# Mutating a nanobody against a bacterial DUF3244 protein

## The starting design

The starting design is a 116-residue nanobody that sits against the strands and nearby loops of its target, a bacterial DUF3244 domain-containing protein. All structures here are computed, and every change in binding is a prediction, with no measurement behind it.

Target: MKKVKMYISFLLFLLFASSQVKAECSSKAKDIPVYKVKKHLGTRTTEPSVTASLEQNQLTVNVGCYMGIVKVYVYGANGSLMASSSGAIEGNGLCTLDLAAFENGSYNVTVELGDMIYWGMFDI

Starting nanobody: EVQLVESGGGLVQAGGSLGLSCSASGLTFVSPFMGWYRQAPGKQREFVARILNGRYIDYADTVKGRFTISRDNAKNTVYLQMNSLKPEDTAVYYCSSQVSPDEEYWGQGTLVTVSS

The predicted pose of the binder on its target:
């Protein structure tokens, strides 16, 4: 019983630690501010949570309070589409992109939750 | 210094077509979010069209089906093709570029006059 619980906690710690231990060991995730594309005249509704971060050239998009498909697009400084990913979210979830091959420079990310669009800028 | 310069305005008869362009300079990257607004004399500025990265395009209901927004990233330029023009489309058309909620740039505008 104790051994099984310890292994489960250790396994969950290892999975969680891949992002947290790196942050504690001097590798820090960079938060990427993302902004919803405002409707003309602005609409006040209950909204999903969307956040983005970059750590060791891995882009992570966190989505909460949403049921559906999330699509993520990364564009380079010249406006070219450089990477994309999609996934189904059932309440809360993650979508990741590996940007390890990307050159240093300015990029932007677009996150689509159906007709809700979020966007932000970041550097590598 | 970021600058937006509109061009292509002029006089056109109702039912005609006109193409506007807007070139952005002073940015080290292609602006992700560009759009067009218009203002008729004595009226408030109104939304016409916007484009984000070439995937998200949005139009005002009054122009949908008649106007087309597009962009050329190599030139950092956004276009507005206006077809089936009506006298009520007469306005000064302004280009906008938004790089964040608090960082938005505007051009000086180009006049479009549609005669009946």
């Amino acid at each position: 019983m104790k051994k099984v619980k310890m292994y489960i906690s250790f396994l969950l710690f290892l999975l969680f630690a891949s992002s947290q231990v790196k942050a504690e060991c001097s590798s820090k995730a960079k938060d990427i501010p993302v902004y919803k594309v405002k409707k003309h005249l602005g609409t006040r509704t209950t909204e999903p949570s969307v956040t983005a971060s970059l750590e060791q050239n891995q882009l992570t998009v966190n989505v909460g309070c949403y049921m559906g498909i999330v699509k993520v697009y990364v564009y380079g400084a010249n406006g070219s589409l450089m990477a994309s990913s999609s996934g189904a979210i059932e309440g809360n979830g993650l979508c990741t992109l590996d940007l390890a091959a990307f050159e240093n420079g300015s990029y932007n990310v677009t996150v689509e939750l159906g007709d809700m669009i979020y966007w932000g800028m970041f550097d590598i | 210094e970021v600058q937006l310069v509109e061009s292509g305005g002029g006089l056109v008869q109702a039912g005609g077509s006109l193409g506007l362009s807007c070139s952005a300079s002073g940015l080290t990257f292609v602006s992700p979010f560009m759009g067009w607004y218009r203002q008729a004399p004595g009226k408030q500025r109104e939304f016409v069209a916007r484009i984000l990265n070439g995937r998200y395009i949005d139009y005002a209901d009054t122009v949908k089906g008649r106007f087309t927004i597009s962009r050329d990233n190599a030139k950092n330029t956004v276009y507005l093709q206006m077809n089936s023009l009506k006298p009520e489309d007469t306005a000064v058309y302004y280009c906008s570029s938004q790089v964040s909620p608090d960082e938005e740039y505007w051009g000086q505008g180009t006049l479009v006059t549609v005669s009946s």

Numbering runs sequentially along each chain, without an antibody scheme.

In the binder's CDR1, F29, P32 and F33 cover a patch that includes the target's V37, W119 and M121, while V30 forms a backbone hydrogen bond with target A77. In CDR2, L52 rests on target T110 and W119, and N53 and R55 make polar contacts with target N108 and E112, respectively. From CDR3, Q98 reaches target W119.

Each mutant is made from, and compared with, the best design so far, called the working design.

## F33W

F33W leaves the modelled likelihood of binding about the same. The larger ring meets target V37 and W119, as phenylalanine does. There seems to be room for it but no net benefit, and F33 stays.

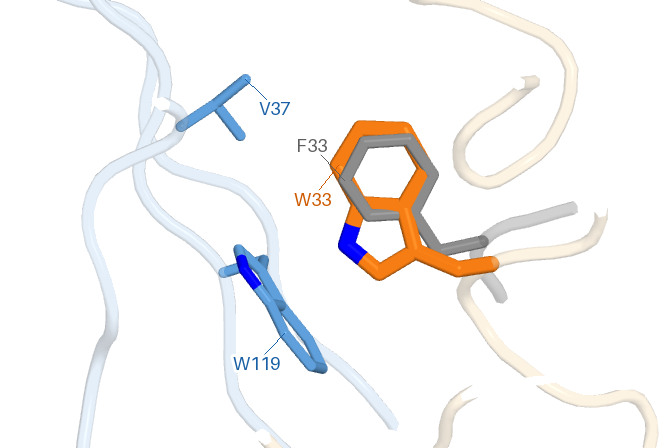
F33W beside target V37 and W119, with the old side chain gray, the new one orange and target residues blue. Each close-up shows one of several predicted models, with close polar atoms joined by dashes; the text follows the consensus of the predictions, so the two can differ.

## P32Y

The P32Y mutant is less likely to bind, by the model. Proline lies against target N108, W119 and M121, whereas the mutant cannot be placed reliably. A compact ring that restrains the backbone may suit this spot better than a bulky aromatic. P32 stays.

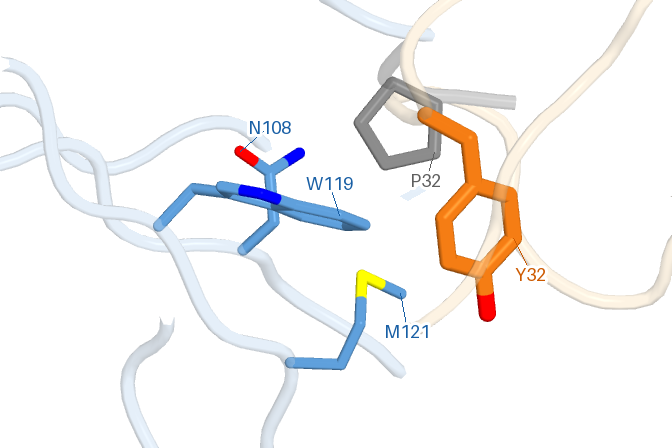
P32Y laid onto the earlier pose, with target N108, W119 and M121.

## Q98L and V99I

Together, Q98L and V99I make binding more likely in the model. Residue 98 still leans on target W119, and residue 99 still only grazes W119 and M121. Replacing a polar amide with hydrocarbon beside an indole ring plausibly helps, though neither mutation is tested alone. Both enter the working design.

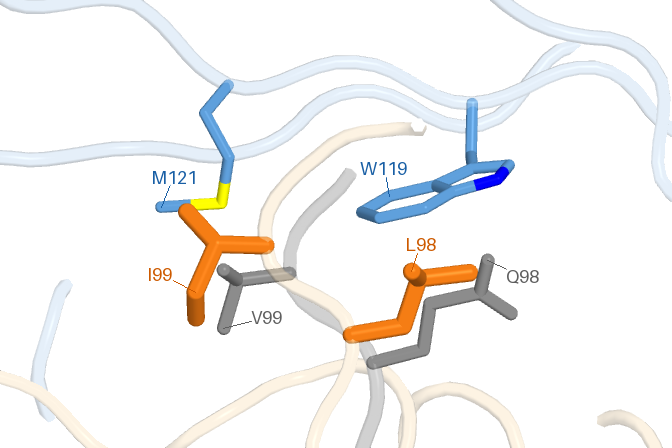
Q98L and V99I with target W119 and M121.

## T28S

With T28S, the predicted chance of binding hardly moves. Either side chain only brushes target A77, so threonine's extra methyl probably contributes little. The working design keeps T28.

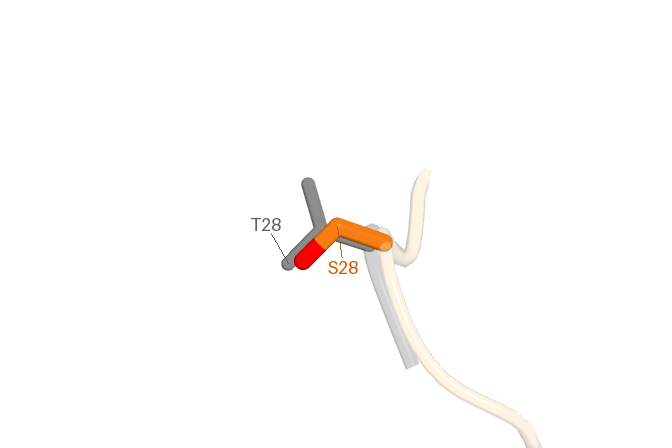
T28S, with the old binder laid onto the new pose and no target residue close enough to draw.

## P32A and L52P

The model finds the P32A and L52P mutant far less likely to bind. In the working design, P32 touches target N108 and M121, and L52 touches T110 and W119. The mutant has no dependable pose. Removing one proline and adding another could disturb both loops, but the effects cannot be separated. Neither mutation is kept.

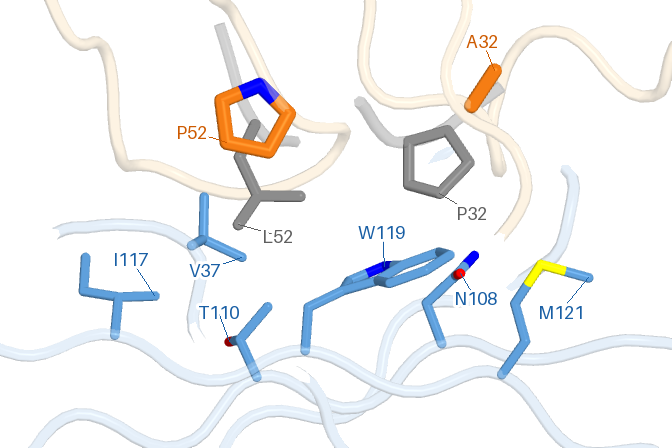
L52P and P32A with target V37, N108, T110, I117, W119 and M121.

## N53D and P101I

Binding becomes much less likely, by the model, with N53D and P101I. Binder N53 normally lies on target Y75 and hydrogen-bonds to N108, while P101 rests on target Y35. No convincing placement emerges for the mutant. Aspartate adds a charge and lacks the amide's hydrogen-bond donor, which may matter, as may the loss of proline. Both are dropped.

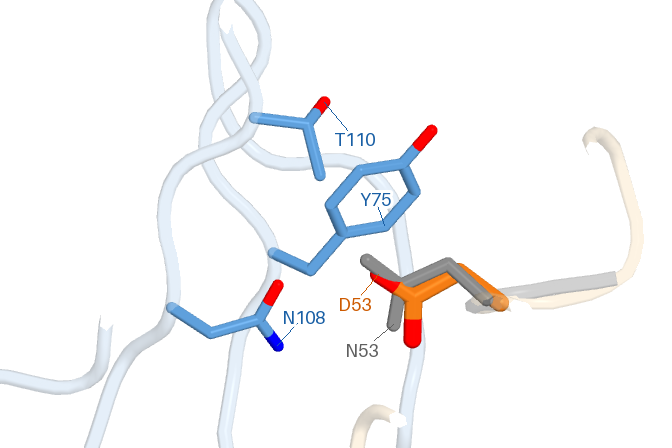
N53D laid onto the earlier pose, with target Y75, N108 and T110.

## R50L and Y56T

R50L with Y56T is also far less likely to bind in the model. Arginine's hydrogen bond to the backbone of target K38 gives way to leucine packing on K39. At position 56, threonine retains tyrosine's hydrogen bond to target E112 and its contact with I117, but stops packing against E112.

The binder shifts, and F29 and P32 lose some of their contacts. The cost may therefore extend beyond the mutated sites. The working design is unchanged.

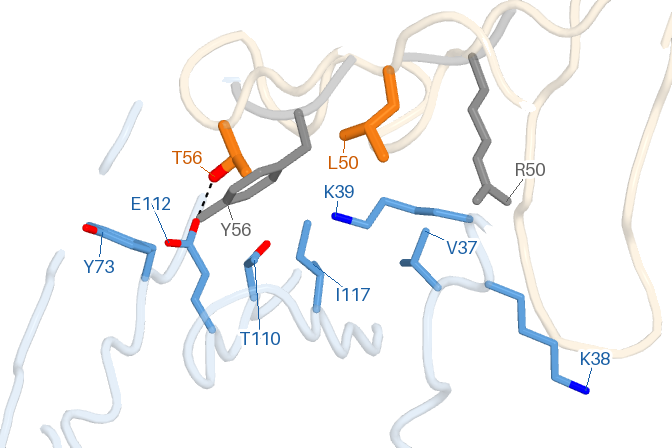
Y56T and R50L with target V37, K38, K39, Y73, T110, E112 and I117.

## L98V

L98V is about as likely to bind as the working design, by the model. Valine still reaches target W119, suggesting that this contact does not demand an exact side-chain length. L98 remains.

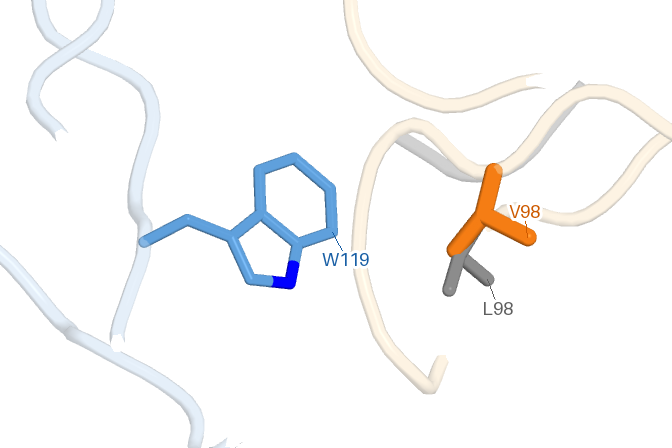
L98V beside target W119.

## R50G and N53D

Combining R50G with N53D sharply lowers the predicted likelihood of binding. The original residues hydrogen-bond to the target's K38 backbone and N108, respectively, and the mutant's position is uncertain. Both mutants carrying N53D fare badly, which casts suspicion on aspartate without isolating it. Neither mutation is carried forward.

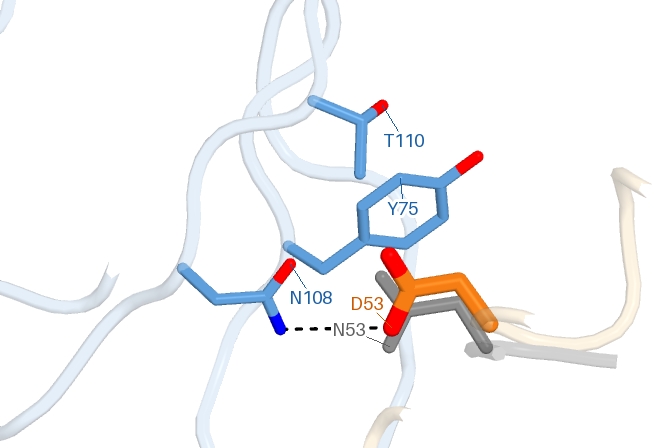
N53D with target Y75, N108 and T110.

## L52Y and I99Y

The L52Y and I99Y mutant is much less likely to bind, according to the model. L52 fits against target T110 and W119, and I99 lies just at the edge of W119 and M121. With both replaced, no reliable complex is predicted. Crowding by either ring is a possible cause, and both mutations are discarded.

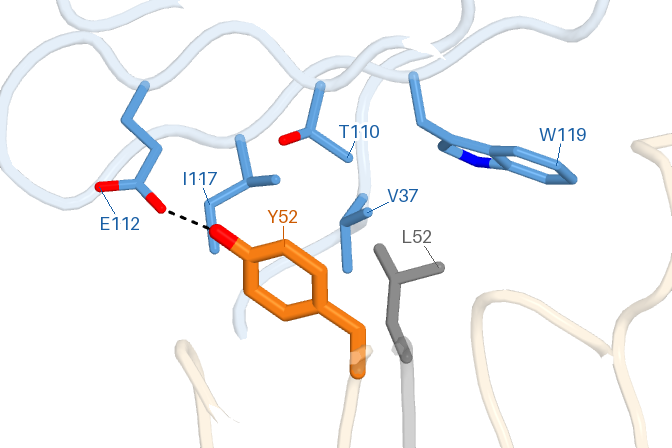
L52Y with target V37, T110, E112, I117 and W119.

## G54N

G54N raises the modelled likelihood of binding. Neither glycine nor asparagine holds a consistent contact with the target, but nearby binder Y56 gains a hydrogen bond to target T110. The effect may be indirect: asparagine is less flexible than glycine yet suits turns, and could help position CDR2. N54 joins the working design.

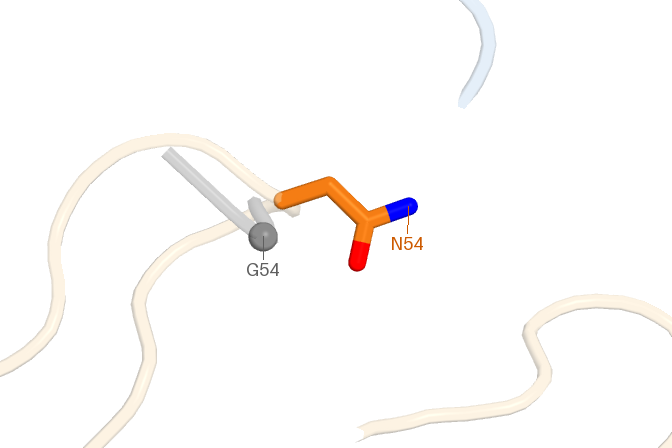
G54N, with no target residue close enough to draw.

## V30N and L52F

By the model, V30N and L52F make binding far less likely. N30 keeps the backbone pairing with target A77 and adds hydrogen bonds to the backbone of A77 and N78. F52 reaches target I117 as well as T110 and W119.

However, the pose moves and binder Y56 loses its hold on target T110. New contacts can evidently accompany a poorer prediction, perhaps because they displace better ones. V30 and L52 stay.

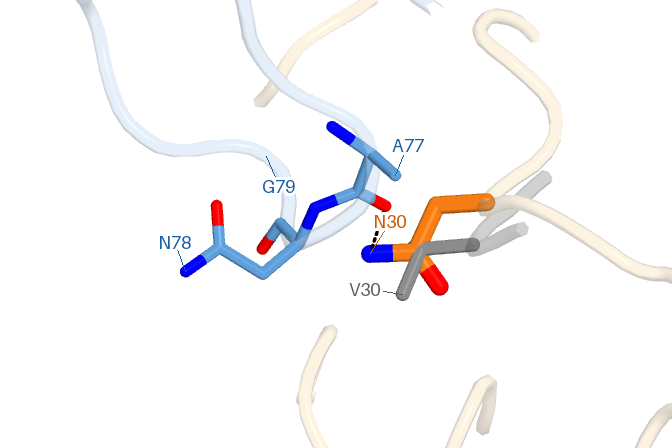
V30N, with the old binder laid onto the new pose, beside target A77, N78 and G79.

## R55I and I99G

R55I paired with I99G brings a large drop in the predicted chance of binding. Isoleucine at 55 packs against target Y73 and T110, but cannot reproduce arginine's hydrogen bond to Y73 or salt bridge with E112. Binder L52's packing and Y56's hydrogen bond at target T110 also disappear.

Residue 99 stays peripheral. The lost polar contacts offer the more direct explanation, although glycine could loosen CDR3. Neither mutation is kept.

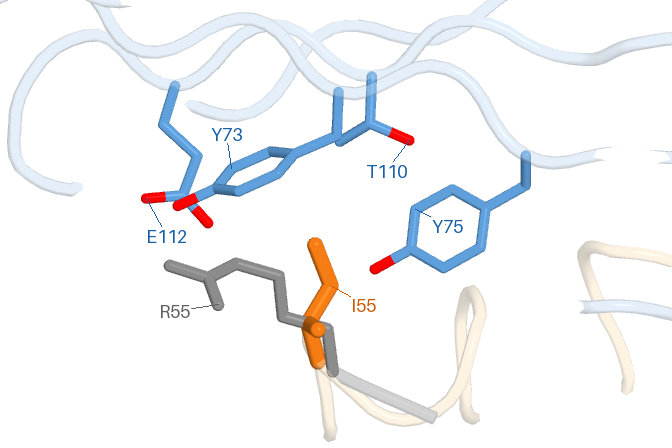
R55I with target Y73, Y75, T110 and E112.

## F29I and R50Y

The model rates F29I with R50Y about as likely to bind as the working design. Residue 29 keeps target A77 but loses S106 and M121. Residue 50 trades its hydrogen bond to target K38 for packing on V37, and the pose shifts. Neither original side chain seems indispensable, though gains and losses could be cancelling. F29 and R50 remain.

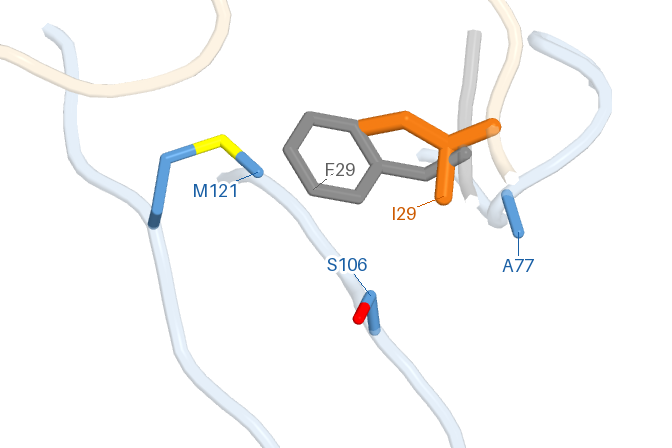
F29I with target A77, S106 and M121.

## F29T and Y56V

With F29T and Y56V, binding is less likely in the model. T29 retains only target A77. V56 makes no lasting contact, where tyrosine hydrogen-bonds to target T110 and E112 and packs against both and I117. In the shifted pose, binder R55 also leaves target Y73.

Since I29 loses the same contacts as T29 in a mutant with no net penalty, position 56 is the likelier source. Both mutations are dropped.

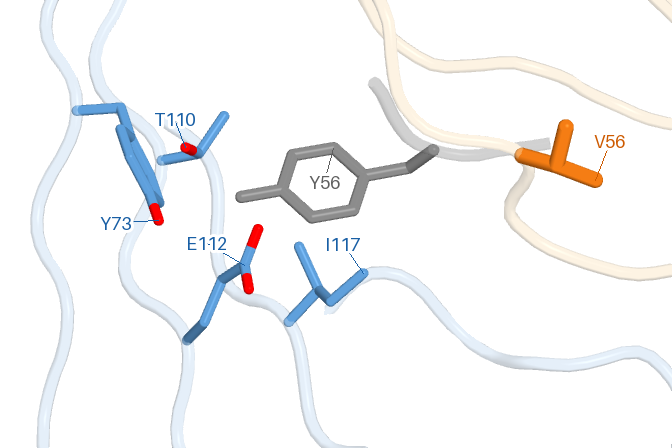
Y56V with target Y73, T110, E112 and I117.

## Y56H and L98F

Y56H and L98F together reduce the modelled likelihood of binding. Histidine keeps the contacts with target E112 and I117 but misses T110, possibly because it is shorter than tyrosine. F98 lies on target W119, as leucine does. The visible loss is at 56, though the pairing leaves the cause open. The working design stands.

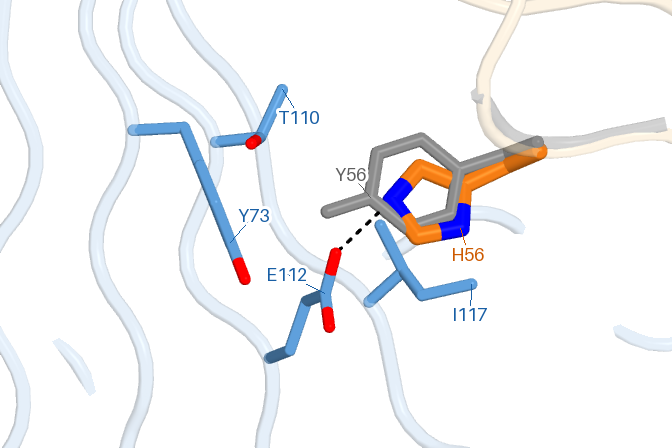
Y56H with target Y73, T110, E112 and I117.

## F29M and L98Y

The F29M and L98Y mutant is more likely to bind, by the model. Methionine keeps target A77 and M121 while giving up S106, and Y98 packs against target W119. As the pose shifts, binder V30 gains target G79, P32 moves from M121 to W119, and P101 leaves Y35.

A flexible methionine and a broad aromatic ring may let the binder settle better, but the contacts do not show which mutation helps. Both are kept.

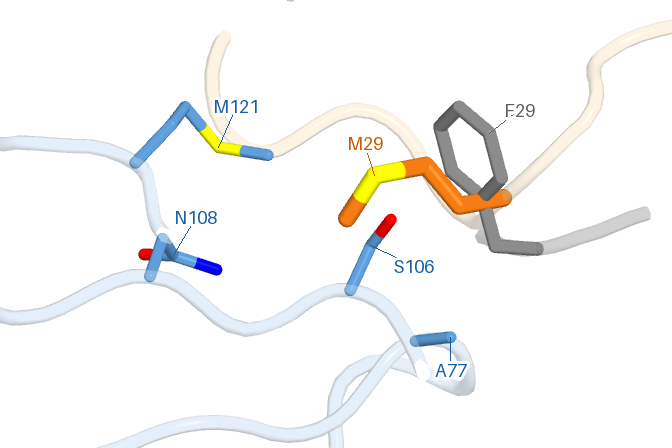
F29M, with the old binder laid onto the new pose, beside target A77, S106, N108 and M121.

## The final design

This last working design is the best overall. It carries F29M, G54N, Q98Y and V99I relative to the start. By the model it is far more likely to bind than the starting nanobody, and its interface is predicted with confidence.

Final nanobody: EVQLVESGGGLVQAGGSLGLSCSASGLTMVSPFMGWYRQAPGKQREFVARILNNRYIDYADTVKGRFTISRDNAKNTVYLQMNSLKPEDTAVYYCSSYISPDEEYWGQGTLVTVSS

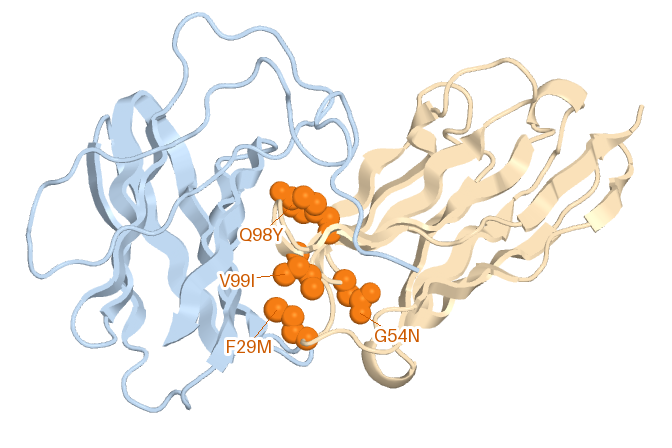
The final complex, with the target pale blue, the binder pale orange and side chains that differ from the start as orange spheres.

## What this target wants

The predictions favor nonpolar packing around target W119, supplied by binder P32, F33, L52 and Y98. Position 33 accepts phenylalanine or tryptophan, and 98 accommodates aliphatic or aromatic side chains. Nearby, binder M29 covers target A77 and M121, while V30 pairs its backbone with A77.

On the polar side, the predictions favor an amide at binder 53 for target N108, arginine at 55 for Y73 and E112, and tyrosine at 56 to span T110, E112 and I117. Asparagine at 54 appears to support this arrangement indirectly.

They disfavor tyrosine at binder 32. They also argue against replacing L52, N53, R55 or Y56, with the caution that each is changed only alongside another mutation.